Editing a minibinder against Paenibacillus DinB

The target is the damage-inducible protein DinB from Paenibacillus, or possibly one domain of it: MAKMKTITSMIEHQLWANAEIMRKLQLGETNDAAQLRLLRHMAIAEQVWLLRLQGKSTLDLKLWEEGDAGETLELMQANVQGYRAYMEQLTEEELERIVEYTNQQGQPFRTPVRDILLQVALHGQYHRGQFNRRIVELGGEPVVFDYIAYARL

The starting binder has 70 residues: SKYKSVAAQKKLVDDFLEVYRSTGNAYHGLMKVMFDYVGFTPDEVYEVLRERLKNDYGLSFDELLAKSDI

Here is the predicted structure of the unmutated complex.
């Protein structure tokens, strides 16, 4: 259905866009403290939402930590694997399933899977914009993360 | 001190509150200051917010977070 195709494309765009970030981490091209803090947060946020989709606790996770490039790369690689596996099993019924979870402070929330996946994609793209802003501040060339660039492949 | 000046701490807290008041979400306020104040470590940001919100505003940072979601 159109809703399924759209959400799948948004997550696939995220996986495509994050591949260049992971390449930069692996090659040591991302040493700036602000960039590493940002990338660590992005990776942890992706992990939090995946754990919530899986019905697992997130209470032991800190949303903000000093960014270690190696640990961040490992987490991003695990996230790619986890989201690919989740999306492979995704059905129209699963999109409407209500996920019950608690935030880091133990407060309960209820969110449909479709909105979680939208949040993951939109949150990631928001922070990739900040990552590009920092690249330009450091004198580099921004990366093309535009959804339409992905869609034209 | 290993923390920044009192003026820098107060500006950090003011920026947090500006976003919190406009969004109703403490995670958005935290996100703003974590990105804008990279001279503070994450632990320093948490400590400044807990201490200053309590002392200067009578607010509990952890209670504000409890009302919020990422």
């Amino acid at each position: 259905m159109a809703k399924m195709k759209t959400i799948t494309s948004m997550i696939e765009h995220q996986l495509w866009a994050n591949a260049e970030i992971m390449r930069k981490l692996q090659l040591g091209e991302t040493n700036d403290a602000a960039q590493l803090r940002l990338l660590r947060h992005m990776a942890i946020a992706e992990q939090v939402w995946l754990l919530r989709l899986q019905g697992k606790s997130t209470l032991d996770l800190k949303l903000w930590e000093e960014g270690d490039a190696g640990e961040t790369l490992e987490l991003m690689q695990a996230n790619v694997q986890g989201y690919r596996a989740y999306m492979e099993q995704l059905t129209e019924e699963e999109l409407e399933r209500i996920v019950e979870y608690t935030n880091q402070q133990g407060q309960p929330f209820r969110t449909p899977v479709r909105d979680i996946l939208l949040q993951v994609a939109l949150h990631g793209q928001y922070h990739r914009g900040q990552f590009n802003r920092r690249i330009v501040e450091l004198g580099g060339e921004p990366v093309v993360f535009d959804y339409i660039a992905y869609a034209r492949l | 001190s290993k923390y920044k000046s009192v003026a820098a701490q107060k500006k950090l807290v003011d920026d947090f509150l500006e976003v919190y008041r406009s969004t109703g979400n403490a995670y958005h306020g935290l996100m703003k200051v974590m990105f804008d104040y990279v001279g503070f470590t994450p632990d320093e940001v948490y400590e400044v917010l807990r201490e200053r919100l309590k002392n200067d505003y009578g607010l509990s940072f952890d209670e504000l977070l409890a009302k919020s979601d990422i």

The site on DinB spans helices, loops and strands. It offers nonpolar side chains such as L38, V48, L63 and W64, polar ones such as N103, Q105 and Q107, and the charges of R37, R52, K62, E66 and R133. All structures and binding effects described here are computed predictions, however plausible, and none has been measured.

Each mutant is made from the best binder so far, called the parent, and compared with it. Edits always refer to binder residues.

1. M31→L/Y46→V changes helices 2 and 3 of the starting binder, which has no reliable placement on DinB and so no contacts to read. Predicted binding is about the same, and the parent stays. L31 rests against target W64 and H127, while V46 finds no lasting partner. These contacts do not explain the lack of change.

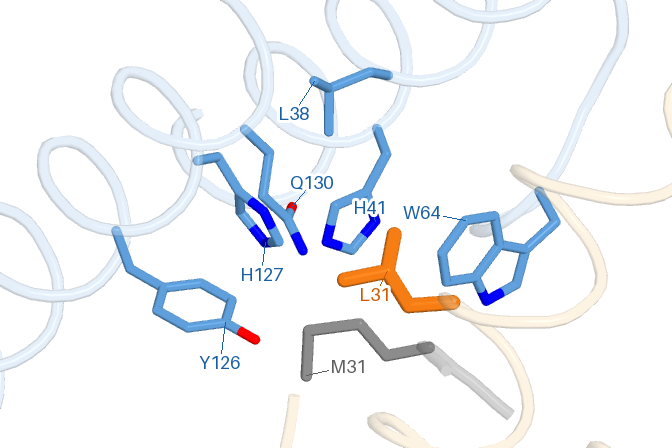
M31→L near target W64 and H127, with the old side chain gray, the new one orange and target residues blue. Throughout, dashed lines are the polar contacts of just the one model drawn; the text goes by what most predictions agree on, which may be fewer bonds.

2. M31→A/M34→V shortens two methionines in helix 2 of the same unplaced parent. The mutant is expected to be a weaker binder and is dropped. Its placement is also uncertain, so lost nonpolar surface is only a possible reason.

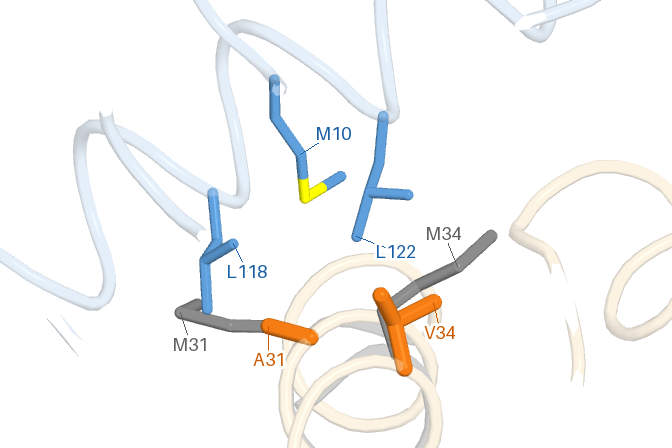
M31→A/M34→V near target M10, L118 and L122, with the parent laid onto the mutant's pose.

3. M31→L/V38→F pairs leucine in helix 2 with an aromatic ring in the following loop. The pair is predicted to be harmful, and no dependable pose emerges. Since L31 also appears in the neutral mutant 1, suspicion falls on the bulky F38, though it is not tested alone.

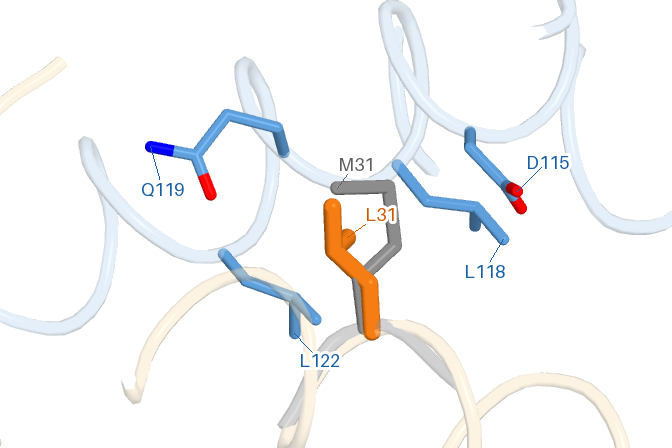
M31→L near target D115, L118, Q119 and L122, with the parent laid onto the mutant's pose.

4. M34→Y/D69→F puts aromatic rings in helix 2 and the C-terminal tail, removing a negative charge. Predicted binding is weaker, and the starting binder remains the parent. Neither design is placed well enough to show why.

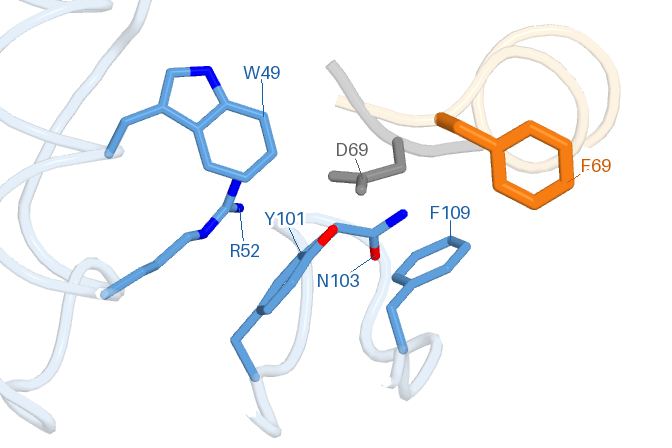
D69→F with target W49, R52, Y101, N103 and F109.

5. M31→D/I70→V adds a carboxylate to helix 2 and trims the last residue. This is predicted to be helpful, and the mutant becomes the parent. It has a defined pose: D31 lies against target W64 and hydrogen-bonds to it, while V70 touches target L63 and makes a backbone hydrogen bond with target R52. Anchors far apart in sequence may help fix the binder's orientation.

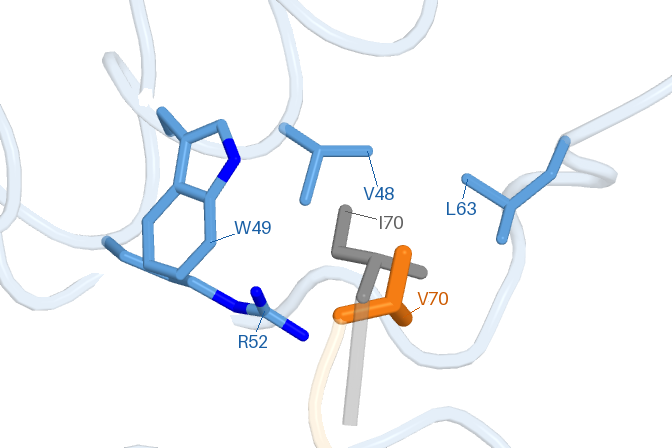
I70→V with target V48, W49, R52 and L63.

6. Y27→S/A66→K replaces a helix 2 tyrosine touching target L63 and a helix 4 alanine touching target Q105 and Q107. Predicted binding is stronger, so both edits are kept. S27 has no steady partner, while K66 retains alanine's contacts and adds a backbone hydrogen bond with target Q107. Binder S68 loses its bond to target N103, and binder D69 leaves target Y101, so the contacts explain the gain poorly.

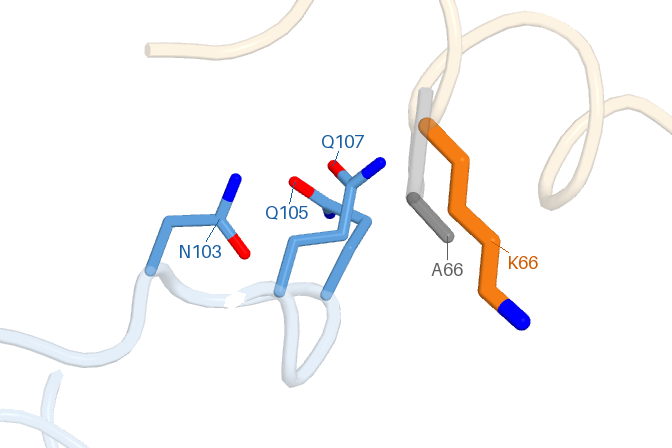
A66→K beside target N103, Q105 and Q107.

7. F40→N/K66→E alters a loop residue whose backbone bonds with target R37, and reverses the charge beside target Q105 and Q107. The mutant is expected to be a much weaker binder and is discarded. It can no longer be placed reliably. The phenylalanine may support the loop's shape, but the charge reversal could equally be responsible.

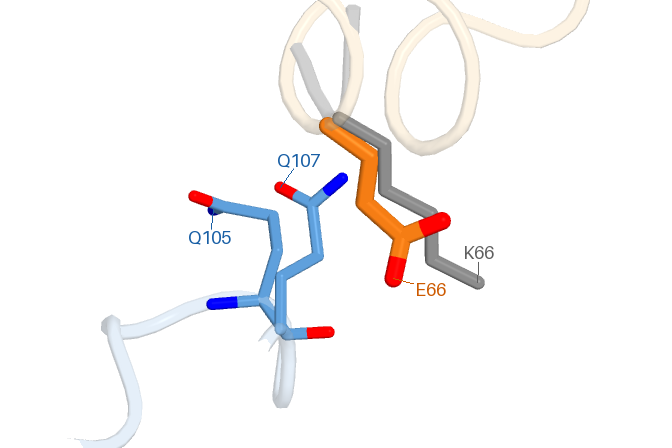
K66→E near target Q105 and Q107, with the mutant laid onto the parent's pose.

8. V38→S/T41→Y edits the same loop, where V38 nestles against target A33, A34 and R37, and T41 grazes target R37 and E66. Predicted binding is weaker, and the parent stays. S38 still meets both alanines and has a backbone bond with target R37, but no longer packs against it. Y41 leans on target E66, perhaps too little to offset the loss of valine's nonpolar surface.

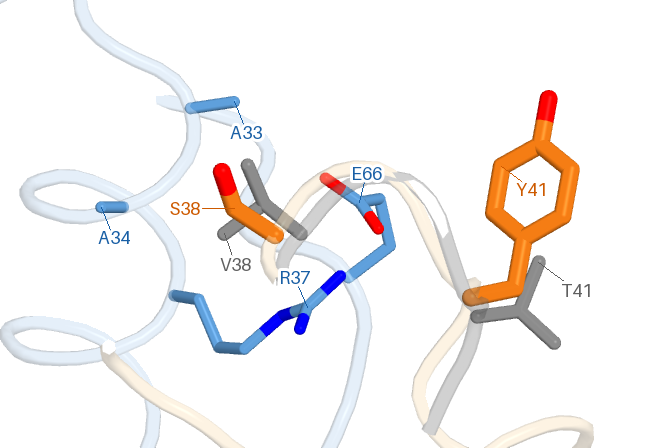
V38→S/T41→Y with target A33, A34, R37 and E66.

9. M34→S/L65→I changes a methionine that covers target W64 and bonds through its backbone to target R37, plus a helix 4 leucine against target Q105. The pair is predicted to be very harmful, leaving the pose uncertain. Serine is probably too short and polar to replace methionine against tryptophan, although I65 may contribute.

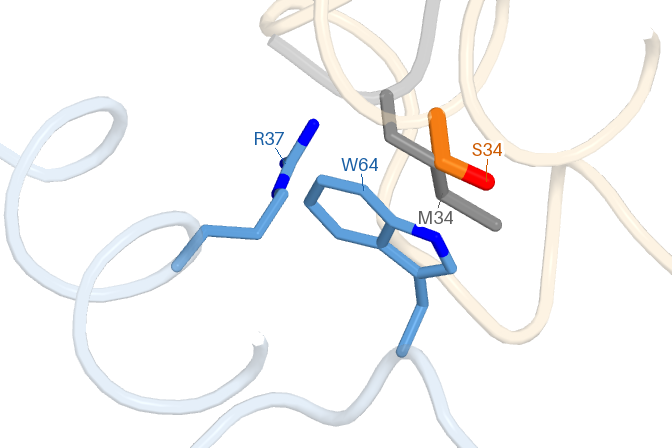
M34→S with target R37 and W64.

10. V38→A/P42→M shrinks the loop valine beside target A33, A34 and R37, and replaces a helix 3 proline touching target R37, W64, E65 and E66. Predicted binding is much weaker, with no trustworthy placement. Alanine offers less surface and methionine lacks proline's rigidity, so either could loosen the fit around target R37.

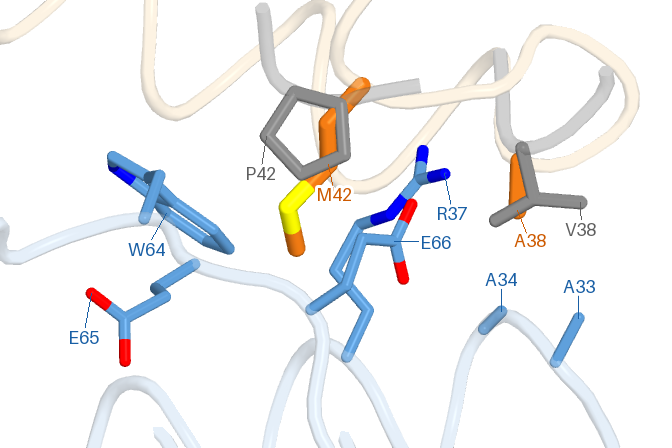
V38→A/P42→M with target A33, A34, R37, W64, E65 and E66.

11. M34→I/Y37→D swaps the methionine on target W64 and a loop tyrosine that only brushes target R37. This mutant is expected to be a much weaker binder, so mutant 6 remains the parent. No new contacts can be read. Isoleucine is nonpolar too, which suggests that methionine's reach and flexibility matter, unless D37 causes the loss.

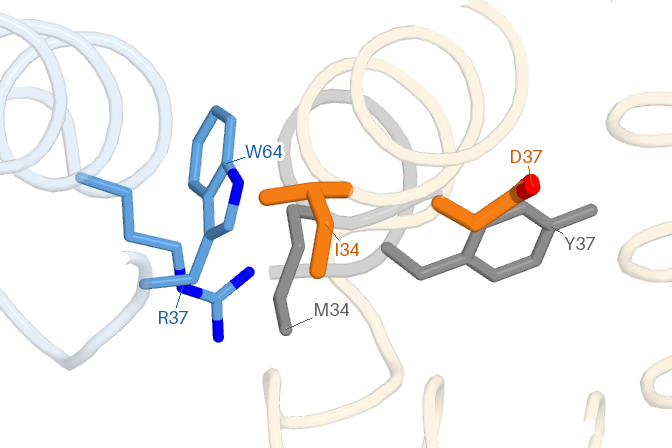
M34→I/Y37→D with target R37 and W64.

12. F35→V/T41→S shrinks a helix 2 residue touching target A34, L38, Q130, R133 and R134, and the threonine grazing target R37 and E66. The edits are predicted to be helpful and pass into the parent. V35 sits against target L38 and W64, while S41 stays peripheral. The smaller valine may let helix 2 settle better, even though binder K32 now approaches the like charge of target R133.

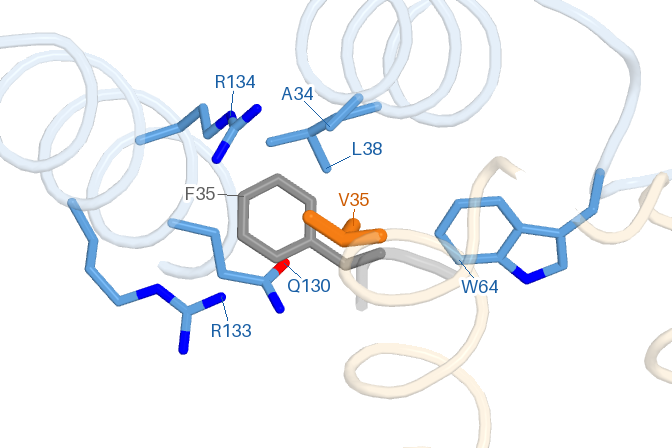
F35→V with target A34, L38, W64, Q130, R133 and R134.

13. D31→I/L65→T replaces the aspartate now resting on target W64 and H127, and the leucine on target Q105. Predicted binding is much weaker, and both edits are dropped. The pose becomes uncertain. Position 31 may prefer a small polar group, and both new side chains branch at the β-carbon, which can destabilize helices.

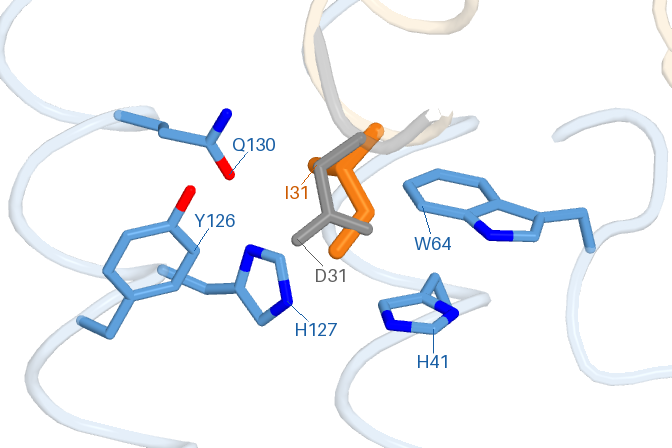
D31→I near target H41, W64 and H127, with the mutant laid onto the parent's pose.

14. S22→A/S60→D changes serines in helix 1 and the loop before helix 4, neither in steady contact with DinB. The mutant is expected to be a much stronger binder and becomes the parent. The new residues also lack steady contacts, but the tail shifts: binder K67 meets target F109, binder D69 forms a salt bridge with target R52, and binder V70 trades target W49 for A45. Binder V35 leaves target W64. The effect is presumably indirect, since alanine favors helices and aspartate can cap their N-terminal ends.

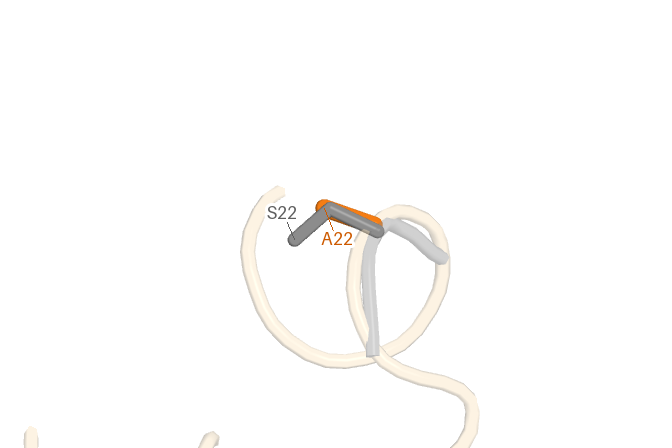
S22→A, with no target residue close enough to draw.

15. Y37→A/D62→S removes a loop tyrosine brushing target R37 and a helix 4 aspartate brushing target Q105. The pair is predicted to be very harmful and is not kept. Both light contacts persist, yet binder K66 and S68 lose their backbone bonds to target N103, and binder K67 leaves target F109. The old side chains may help position the tail from a distance.

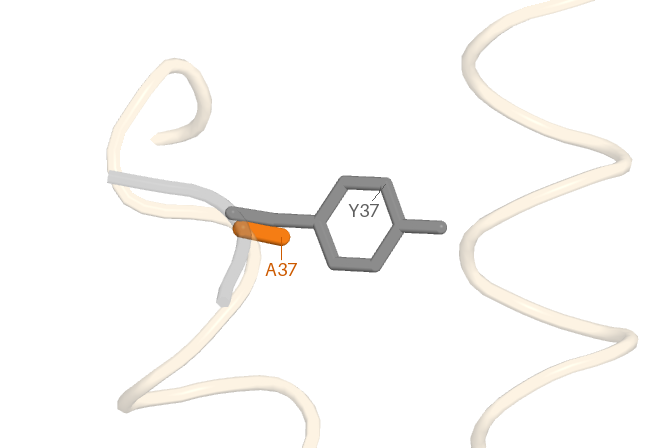
Y37→A, with no target residue within drawing range.

16. D43→N/S68→P changes a helix 3 aspartate salt-bridged to target K62 and a tail serine whose backbone bonds with target N103. Predicted binding is much weaker, and the parent stays. N43 only skims the lysine, and P68 has no steady partner. Binder K66 gains target Q105, but binder K66, K67 and D69 lose target N103, F109 and W49, respectively. Both the missing charge and proline's constrained backbone, which lacks an amide hydrogen, are plausible causes.

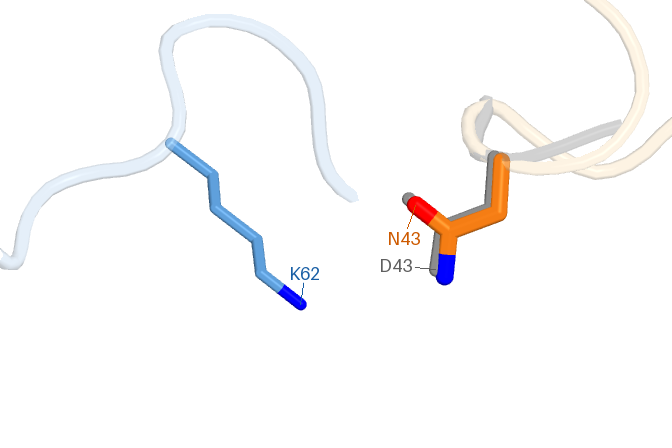
D43→N beside target K62.

17. K67→M/V70→G edits the tail, where K67 lies on target F109 and V70 sits among target A45, V48, L63 and H123, with a backbone bond to target Q119. This is predicted to be very harmful. M67 keeps its contact, whereas G70 hardly engages the pocket. Binder D69 exchanges its salt bridge for hydrogen bonds with target R52 and Y101, and binder L30 reaches target W64. The emptied pocket is the likeliest cause, though the edits are not separated.

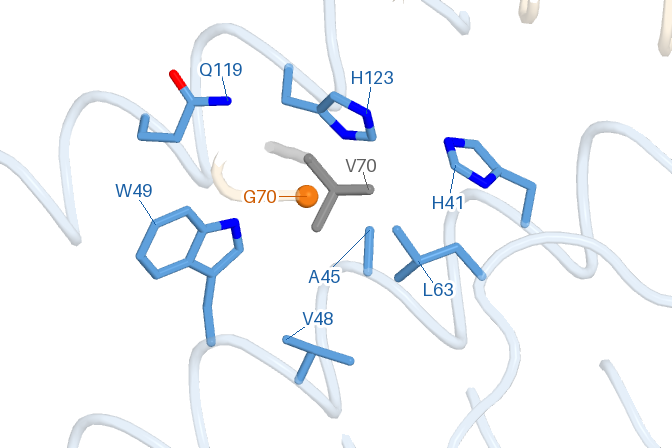
V70→G with target A45, V48, W49, L63, Q119 and H123.

The best design is mutant 14, which carries S22→A/Y27→S/M31→D/F35→V/T41→S/S60→D/A66→K/I70→V and is expected to be a much stronger binder than the start: SKYKSVAAQKKLVDDFLEVYRATGNASHGLDKVMVDYVGFSPDEVYEVLRERLKNDYGLDFDELLKKSDV

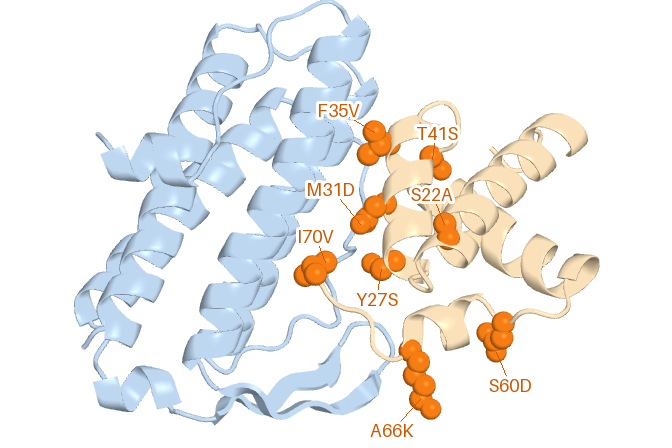
The final complex, with the target pale blue, the binder pale orange and side chains that differ from the start as orange spheres.

The predictions favor a binder that holds DinB in two regions, although paired edits leave each individual preference tentative. Around target R37, L38 and W64, they favor aspartate at binder position 31, flexible methionine at 34, compact valines at 35 and 38, and proline at 42. The backbones of binder M34, V38 and F40 bond with target R37, while binder D36 and D43 supply negative charges for target R133 and K62.

In the second region, the predictions favor a C-terminal stretch whose backbone at 66 and 68 can bond with target N103, with an acid at 69 for target R52 and valine at 70 to fill the largely nonpolar pocket. Away from the interface, they favor binder A22 and D60 together. The changes to avoid are those seen in mutants with weaker predicted binding: replacing binder M34, V38, F40, P42 or L65, neutralizing D43, or placing glutamate at 66, proline at 68 or glycine at 70. Even lightly contacting binder residues such as Y37 and D62 should not be assumed free to change.